Engineer: The target is choline kinase from Clostridium, possibly just one domain of it: MDNTINEQLQKILFRLNINVEDIISIDKLGGLTNNNYKITLHNDELVVRIPGENTKEFIDRVNEKNNSQIAELLGLDSKCIYFDEITGVKISKFIKDAETLDEITGKNIENIKFIADKLNKLHSSNKSFHTTFDPFQTIEAYESKLINYNVGMYEGYYDIKNLFLTFKDILENMNISYVPCHIDPLPQNFVKGENEELYLIDWEYSGNYDPLWDLAAVMLECNFSHKEEKLLLYNYLGRNPNSKELLRIHIHKIIQDIFWSLWASNKLAKGEYKMKDFSVKKFESARKNIDNYIRVNINI

The starting minibinder is: GKEERLMRMVRHLAQAAENAARSPEAKRYFLFLLAILMVLIADPDISENAKRGLREIKAEVERQLREIARAEQ

The predicted pose of the binder on its target:
Amino acid sequence: MDNTINEQLQKILFRLNINVEDIISIDKLGGLTNNNYKITLHNDELVVRIPGENTKEFIDRVNEKNNSQIAELLGLDSKCIYFDEITGVKISKFIKDAETLDEITGKNIENIKFIADKLNKLHSSNKSFHTTFDPFQTIEAYESKLINYNVGMYEGYYDIKNLFLTFKDILENMNISYVPCHIDPLPQNFVKGENEELYLIDWEYSGNYDPLWDLAAVMLECNFSHKEEKLLLYNYLGRNPNSKELLRIHIHKIIQDIFWSLWASNKLAKGEYKMKDFSVKKFESARKNIDNYIRVNINI
Amino acid sequence: GKEERLMRMVRHLAQAAENAARSPEAKRYFLFLLAILMVLIADPDISENAKRGLREIKAEVERQLREIARAEQ
Repeated sequence: MDNTINEQLQKILFRLNINVEDIISIDKLGGLTNNNYKITLHNDELVVRIPGENTKEFIDRVNEKNNSQIAELLGLDSKCIYFDEITGVKISKFIKDAETLDEITGKNIENIKFIADKLNKLHSSNKSFHTTFDPFQTIEAYESKLINYNVGMYEGYYDIKNLFLTFKDILENMNISYVPCHIDPLPQNFVKGENEELYLIDWEYSGNYDPLWDLAAVMLECNFSHKEEKLLLYNYLGRNPNSKELLRIHIHKIIQDIFWSLWASNKLAKGEYKMKDFSVKKFESARKNIDNYIRVNINI
Repeated sequence: GKEERLMRMVRHLAQAAENAARSPEAKRYFLFLLAILMVLIADPDISENAKRGLREIKAEVERQLREIARAEQ
């Protein structure tokens, strides 16, 4: 355990009045960018999330704190015991019998129905999140940082950027009603607990936006087939989607791929070399999704 | 209003198409624009005046796709 992380954990334990003798175990959990620890006590199990070093410039912790409280009130996330909006340290109840979904289990028919139900509950809650998500403004910020680092863009990037200006205008002309959205509903952010209850965790990027952004993210990140996409949408909408809804979803998939490609490139520029393959694959996925939309809609 | 925003989108699509014609992505760009235009022209919330402009752009996109198809043979 890193000495800095050990110091942070000791401060947290002291704040919670947890003595060392009360701790049965501390287990490191998985995570790409955050340090998550399960703390087992006699009558309780907690998760401590300590943010990674390069997260401050990407994540608004005040927004996350406010939105995760709303998610908890809606029954979507576990109970938050402590949230330091300055450091991003979060302590929550461990979800009993937790099984994190992945690309395989996220495609299970029953899990697709659970995902649709939870996203519908979030989007139809009549709640409002702290801030509005703006992917175009965020992409511009990420691009500007890469220019300041003298990092070149992938071949063909500026051709796709011309599509972004078009996408912004198209979406604005659709008069979409913004609702609370998770923004990053990766399969790994869905946790099945006791009694088959599905939880949605990690509200770091959440904000008010087009609800179909979250559906597109599930489809994209879980690598859904057309059948799986139709099942998700039918259970979410209570009907088949119309062509305007399908266009929104496809536009969002392209935007998401570029968003995360640039996000990963910024982390790469700061020395996170593991991000190279992820950044390239996201960029290539955007081009593939353009081709897929053309194939489906022009050859029918 | 809505009609003015739609016409800005139309001008932007035209500029994007011209930029795409200078790249190896030109066919992909025009096909994607065609698919988008078909959705917008079918939208009952868009005025007939705006749809007339969209149909004119669709006709030009189709003309460009025919030119590309001839060049590929």

Analyst: Every structure and binding outcome here comes from prediction, and nothing has been measured.

Engineer: The first trial is Arg8Ala/Asp43Ala. How does it compare with the starting design?

Analyst: It ranks worse. The edits remove a positive charge from the binder's first helix and a negative charge from a loop. Neither version has a reliably predicted position on the target, so contacts cannot explain the drop. The starting design remains the parent sequence, the one on which the next edits are made.

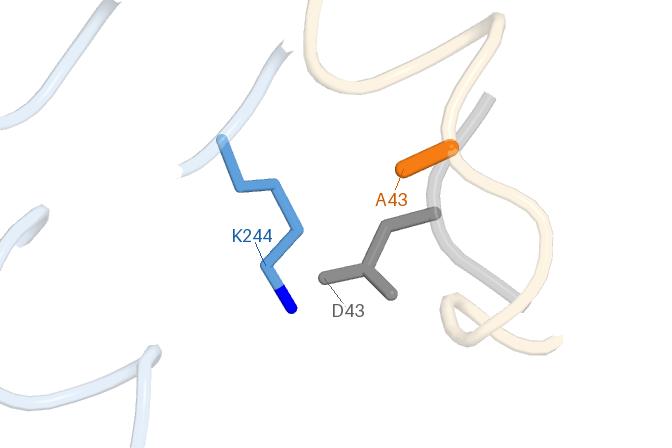
Asp43Ala near the target's Lys244, with the old side chain in gray, the new one in orange and target residues in blue. Dashes in these pictures mark polar contacts in a single prediction; the discussion ignores those that don't recur across predictions.

Engineer: What happens with Phe32Asp?

Analyst: The calculation disfavors it. A large aromatic side chain in the second helix becomes a small, charged one, which is costly to bury and less suited to a helix. That is only general chemistry, though, since the binder's placement is uncertain both before and after.

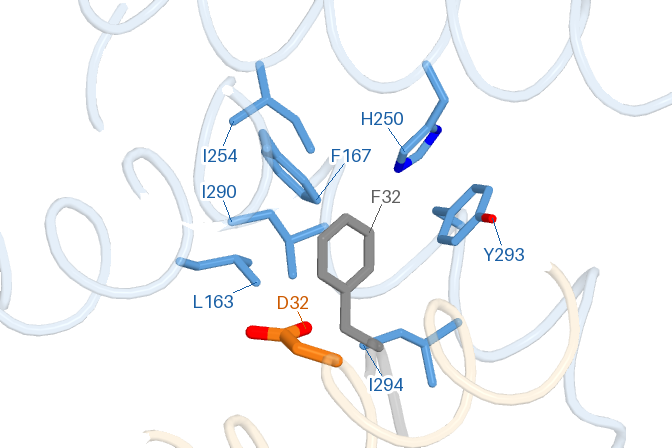
Phe32Asp with the target's Leu163, Phe167, Ile254, Ile290, Tyr293 and Ile294.

Engineer: And Leu31Trp, next door?

Analyst: It comes out behind the parent sequence. Tryptophan offers more nonpolar surface than leucine, but the binder still finds no dependable docking position, and there are no trustworthy contacts to interpret.

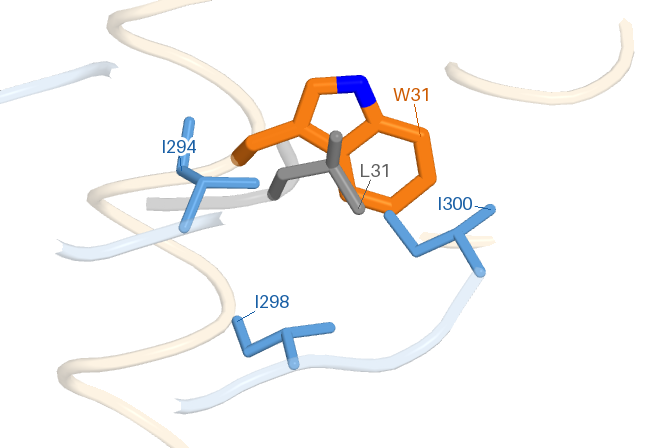
Leu31Trp with the target's Ile294, Ile298 and Ile300.

Engineer: How does Leu13Phe/Ala17Met/Met38Arg fare?

Analyst: It is predicted to boost binding greatly, and becomes the parent sequence. The binder now has a well-defined position. From its first helix, Phe13 rests against the target's Asn162, Leu163 and Thr166, while Met17 just grazes the target's Asp159. From its second helix, Arg38 forms a hydrogen bond to the backbone of the target's Asn297.

A broad ring could help seat the first helix, and arginine can donate hydrogen bonds that methionine's side chain cannot. The edits arrive together, however, so none can take the credit alone.

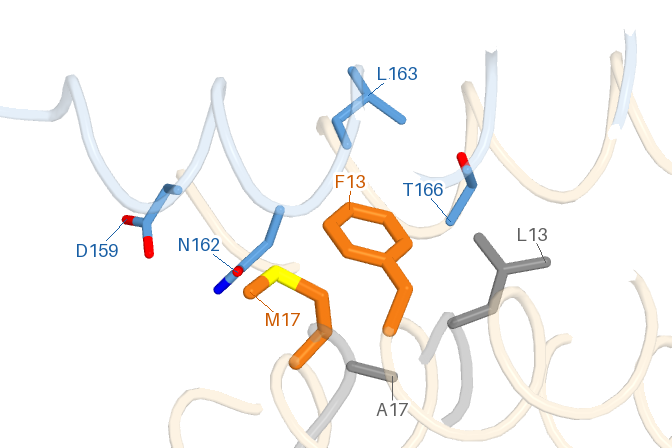
Leu13Phe and Ala17Met with the target's Asp159, Asn162, Leu163 and Thr166, the old binder overlaid on the new pose.

Engineer: What does Phe13Tyr do?

Analyst: It ranks worse, so phenylalanine stays. Tyrosine keeps the contacts with the target's Asn162 and Leu163 but loses Thr166. The only chemical difference is a hydroxyl at the ring's tip, and it gains no hydrogen bond to the target. That polar addition may keep the ring from settling as closely.

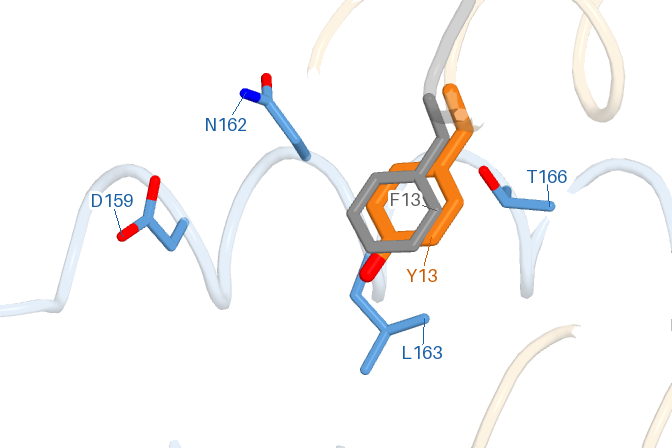
Phe13Tyr with the target's Asp159, Asn162, Leu163 and Thr166.

Engineer: What about Met9Phe/Phe32Glu/Leu34Arg?

Analyst: That falls far behind in the prediction, and the binder can no longer be placed reliably. In the parent sequence, Met9 lies along the target's Leu165, Thr166 and Asp169, and Leu34 meets the target's Ile298. The binder's Phe32 sits in a hydrophobic pocket formed by Leu163, Phe167, Ile254, Ile290, Tyr293 and Ile294.

Putting glutamate among those side chains is a likely problem, because a charge gives up its water there for little in return. But the rigid ring at 9 and the charge at 34 could also contribute.

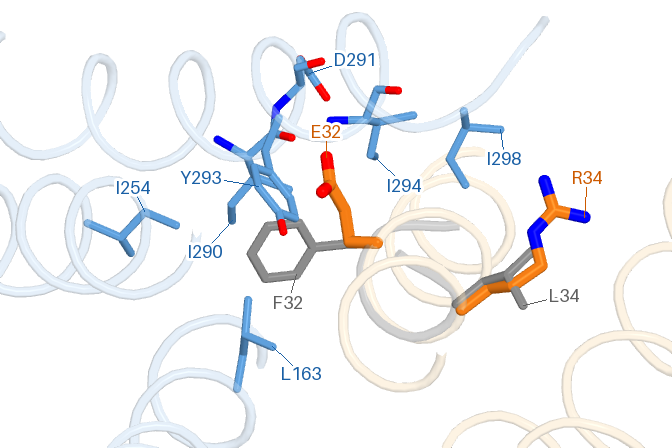
Phe32Glu and Leu34Arg with the target's Leu163, Ile254, Ile290, Tyr293, Ile294 and Ile298, the variant overlaid on the earlier design's pose.

Engineer: How does Arg28Gly/Leu31Trp/Ile36Trp turn out?

Analyst: It is predicted to diminish binding sharply, again leaving no trustworthy docked structure. The binder's Arg28 lies against the target's Ile290 and forms a salt bridge with Asp291, although it is also near the like-charged Arg287. Glycine gives up those interactions and tends to loosen a helix.

The binder's Leu31 touches the target's Ile294, and its Ile36 touches Ile170 and Leu247. Tryptophans may be too bulky for these spots, but the trial cannot separate crowding from the loss of arginine.

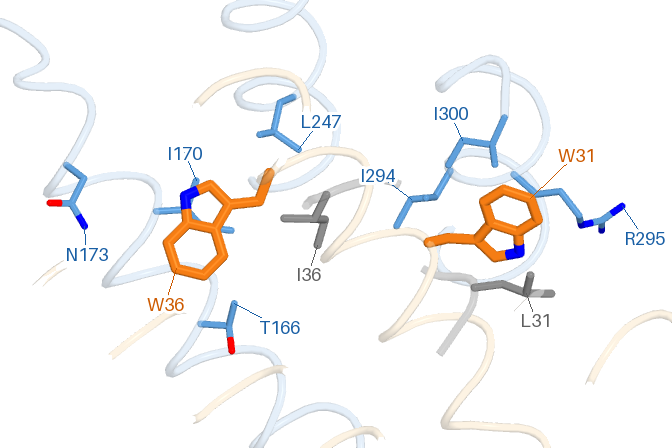
Ile36Trp and Leu31Trp with the target's Thr166, Ile170, Asn173, Leu247, Ile294, Arg295 and Ile300.

Engineer: What is the result for Tyr29Arg?

Analyst: It is disfavored. The binder's Tyr29 leans on the target's Asp159 and Leu163, whereas arginine only brushes Asp159, Ile160 and Ile290. A positive charge might seem a good match for Asp159, yet no salt bridge appears.

Nearby, the binder's Glu25 loses its salt bridge to the target's Arg287, and the binder's Arg28 moves away from Arg287 and Ile290. This suggests that the tyrosine ring both covers the target's surface and helps hold its neighbors in place.

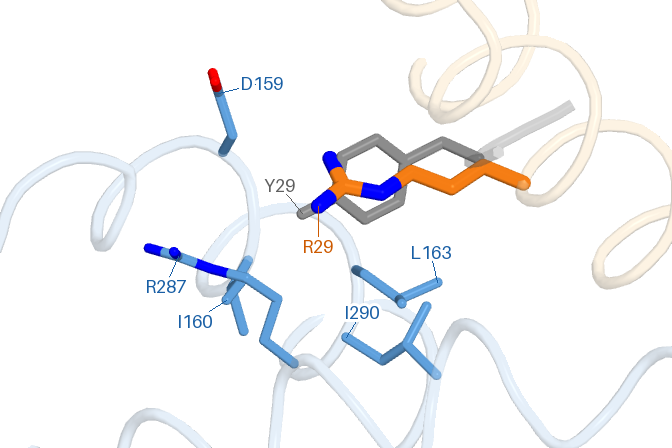
Tyr29Arg with the target's Asp159, Ile160, Leu163, Arg287 and Ile290.

Engineer: What comes of Phe30Leu/Ile57Thr?

Analyst: The pair ranks better, and both edits enter the parent sequence. Position 30 is in the second helix and 57 in the third, and neither makes lasting contact with the target before or after. The binder's Leu31 does gain a contact with the target's Ile300. Smaller side chains may adjust how the binder's helices fit together, but the contacts do not establish the cause.

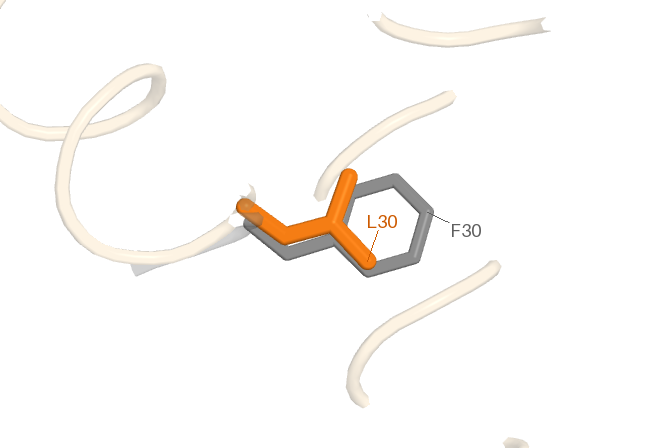
Phe30Leu, with no target residue near enough to be drawn.

Engineer: And Phe13Tyr/Leu34Phe on that background?

Analyst: It ranks far worse, and the binder's placement becomes uncertain. In the parent sequence, Phe13 sits against the target's Asn162, Leu163 and Thr166, and Leu34 against Ile298. Tyrosine was already disfavored at 13, so it is a suspect. The larger ring at 34 may also fit poorly, but its share is unknown.

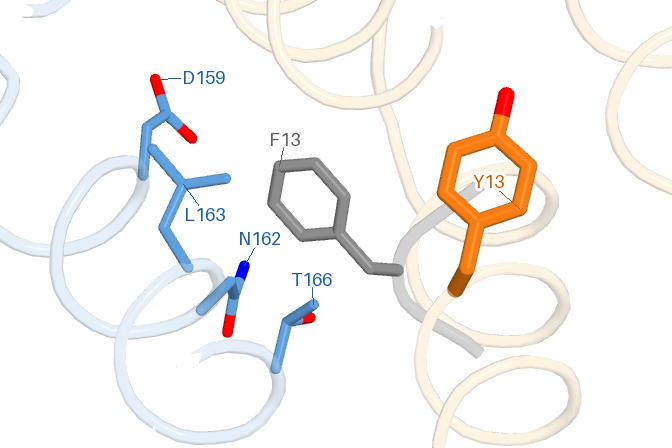
Phe13Tyr with the target's Asp159, Asn162, Leu163 and Thr166.

Engineer: How does Phe32Trp do?

Analyst: It comes out about level, and the parent sequence keeps phenylalanine. Tryptophan retains the target's Leu163, Phe167, Ile290 and Ile294 and adds a hydrogen bond to His250, but loses Ile254 and Tyr293. Elsewhere, the binder's Lys2, Met9 and Ile36 lose touch with the target's Asn173, Asp169 and Ile170, respectively. The pocket appears to accept a larger aromatic, with the new bond perhaps offsetting a looser fit.

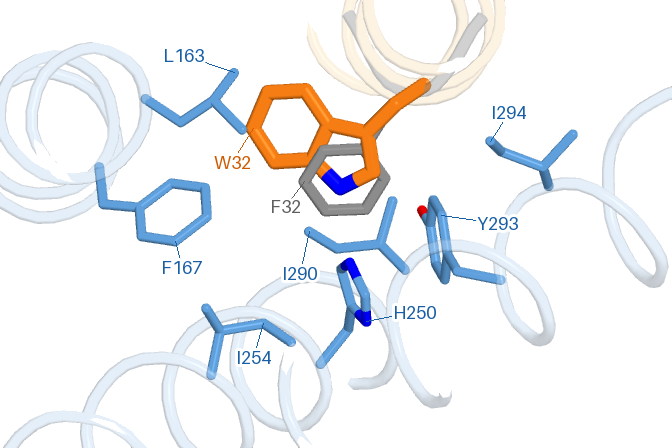
Phe32Trp with the target's Leu163, Phe167, His250, Ile254, Ile290, Tyr293 and Ile294.

Engineer: What about Arg38Trp?

Analyst: It is predicted to diminish binding. In the current parent sequence, Arg38 only skims the target's Asn297 and Ile298. Tryptophan makes firmer contact with Ile298, while the binder's distant Lys2 loses the target's Asn173. The contacts do not clearly explain the decline. A flexible, charged side chain may simply suit this edge of the interface better than a large ring.

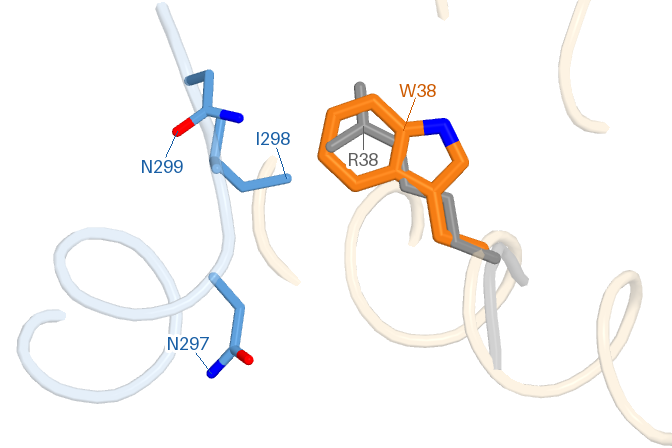
Arg38Trp with the target's Asn297, Ile298 and Asn299.

Engineer: What does Phe13Tyr do by itself in the current parent sequence?

Analyst: The calculation strongly disfavors it. As before, the ring keeps the target's Asn162 and Leu163 but loses Thr166. Along the same binder helix, Arg5 and Met9 lose the target's Asp169, and Lys2 trades a contact with Asn173 for one with Glu172. The hydroxyl seems to disturb how the helix lies. Since tyrosine alone ranks worse in both backgrounds, the preference for phenylalanine is well supported.

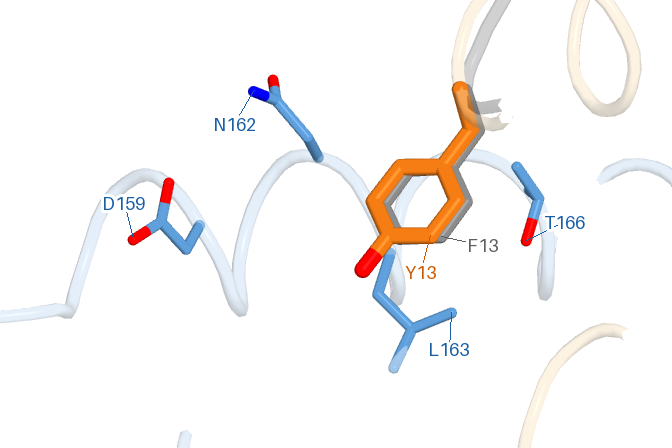
Phe13Tyr with the target's Asp159, Asn162, Leu163 and Thr166.

Engineer: How does Leu6Gln fare?

Analyst: It comes out far ahead in the prediction and is carried into the parent sequence. Leu6, early in the first helix, lies against the target's Asp169, Ile170 and Asn173, whereas glutamine makes only glancing contact with Asn173. The binder's Lys2 also gives up its hydrogen bonds to the target's Glu172 and Asn173.

In exchange, the binder's Met9 reaches the target's Ile170, and its His12 settles against Leu165 and forms a hydrogen bond with Asp169. A plausible reading is that a polar residue at 6 lets the start of the helix release the target, so that the middle sits better. An edit can therefore help while losing contacts of its own.

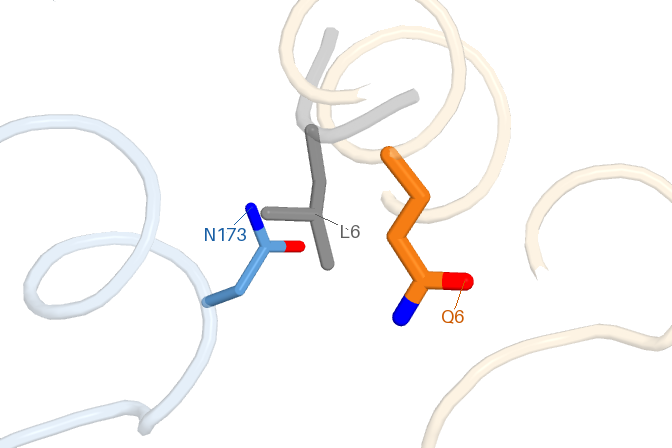
Leu6Gln with the target's Asn173, the old binder overlaid on the new pose.

Engineer: And Glu25Asp?

Analyst: The ranking is essentially unchanged, so glutamate stays. From a binder loop, Glu25 forms a salt bridge with the target's Arg287 but also sits near the like-charged Asp159. The shorter aspartate loses the bridge and only just reaches Asp159, while the binder's Asn19 loses the target's Asn162. Weaker attraction and weaker repulsion may roughly cancel.

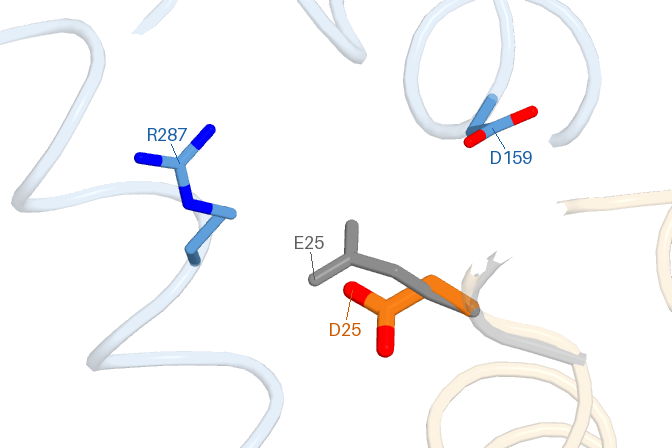
Glu25Asp with the target's Asp159 and Arg287.

Engineer: Which design is best overall?

Analyst: The one carrying Leu6Gln/Leu13Phe/Ala17Met/Phe30Leu/Met38Arg/Ile57Thr. It ranks far better than the start and has a confidently predicted interface. Its sequence is: GKEERQMRMVRHFAQAMENAARSPEAKRYLLFLLAILRVLIADPDISENAKRGLRETKAEVERQLREIARAEQ

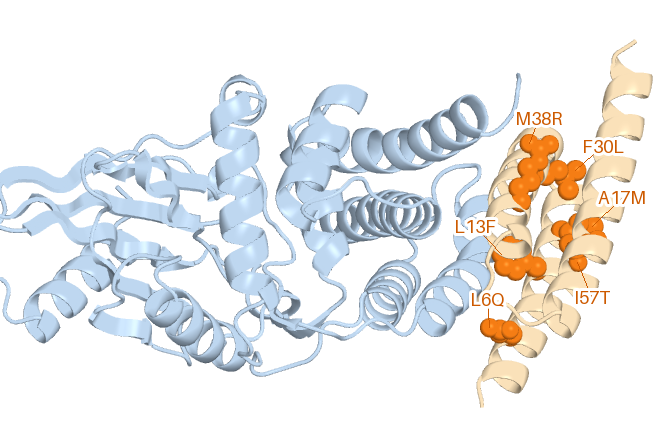
The whole final complex, with the target in pale blue, the binder in pale orange and side chains that differ from the start as orange spheres.

Engineer: So what does this target want from a binder?

Analyst: The predictions favor a helix that lays nonpolar side chains across the target's hydrophobic patch. At its center is an aromatic at binder position 32, phenylalanine or about equally tryptophan, reaching the pocket around the target's Leu163, Phe167, Ile290 and Ile294. The binder's Tyr29 covers the target's Asp159, Ile160 and Leu163. Its Leu31, Leu33, Leu34, Ala35, Ile36, Val39 and Leu40 extend the contact, though most were not varied alone.

On the first helix, the predictions favor phenylalanine at 13, finally resting against the target's Thr166 and Ile170, and glutamine over leucine at 6. That arrangement puts the binder's Met9 on Ile170 and lets its His12 hydrogen-bond to Asp169.

Polar contacts line the rim. The binder's Arg28 pairs with the target's Asp291, its Asp43 and Asp45 with Lys244, and its Ser23 with Asp159. The bridge from the binder's Glu25 to the target's Arg287 appears dispensable.

The calculation disfavors tyrosine at 13, arginine at 29, aspartate at 32, and tryptophan at 31 or 38. Glutamate at 32, glycine at 28, phenylalanine at 9, tryptophan at 36, and arginine or phenylalanine at 34 also call for caution, though they rank poorly only as parts of combined edits.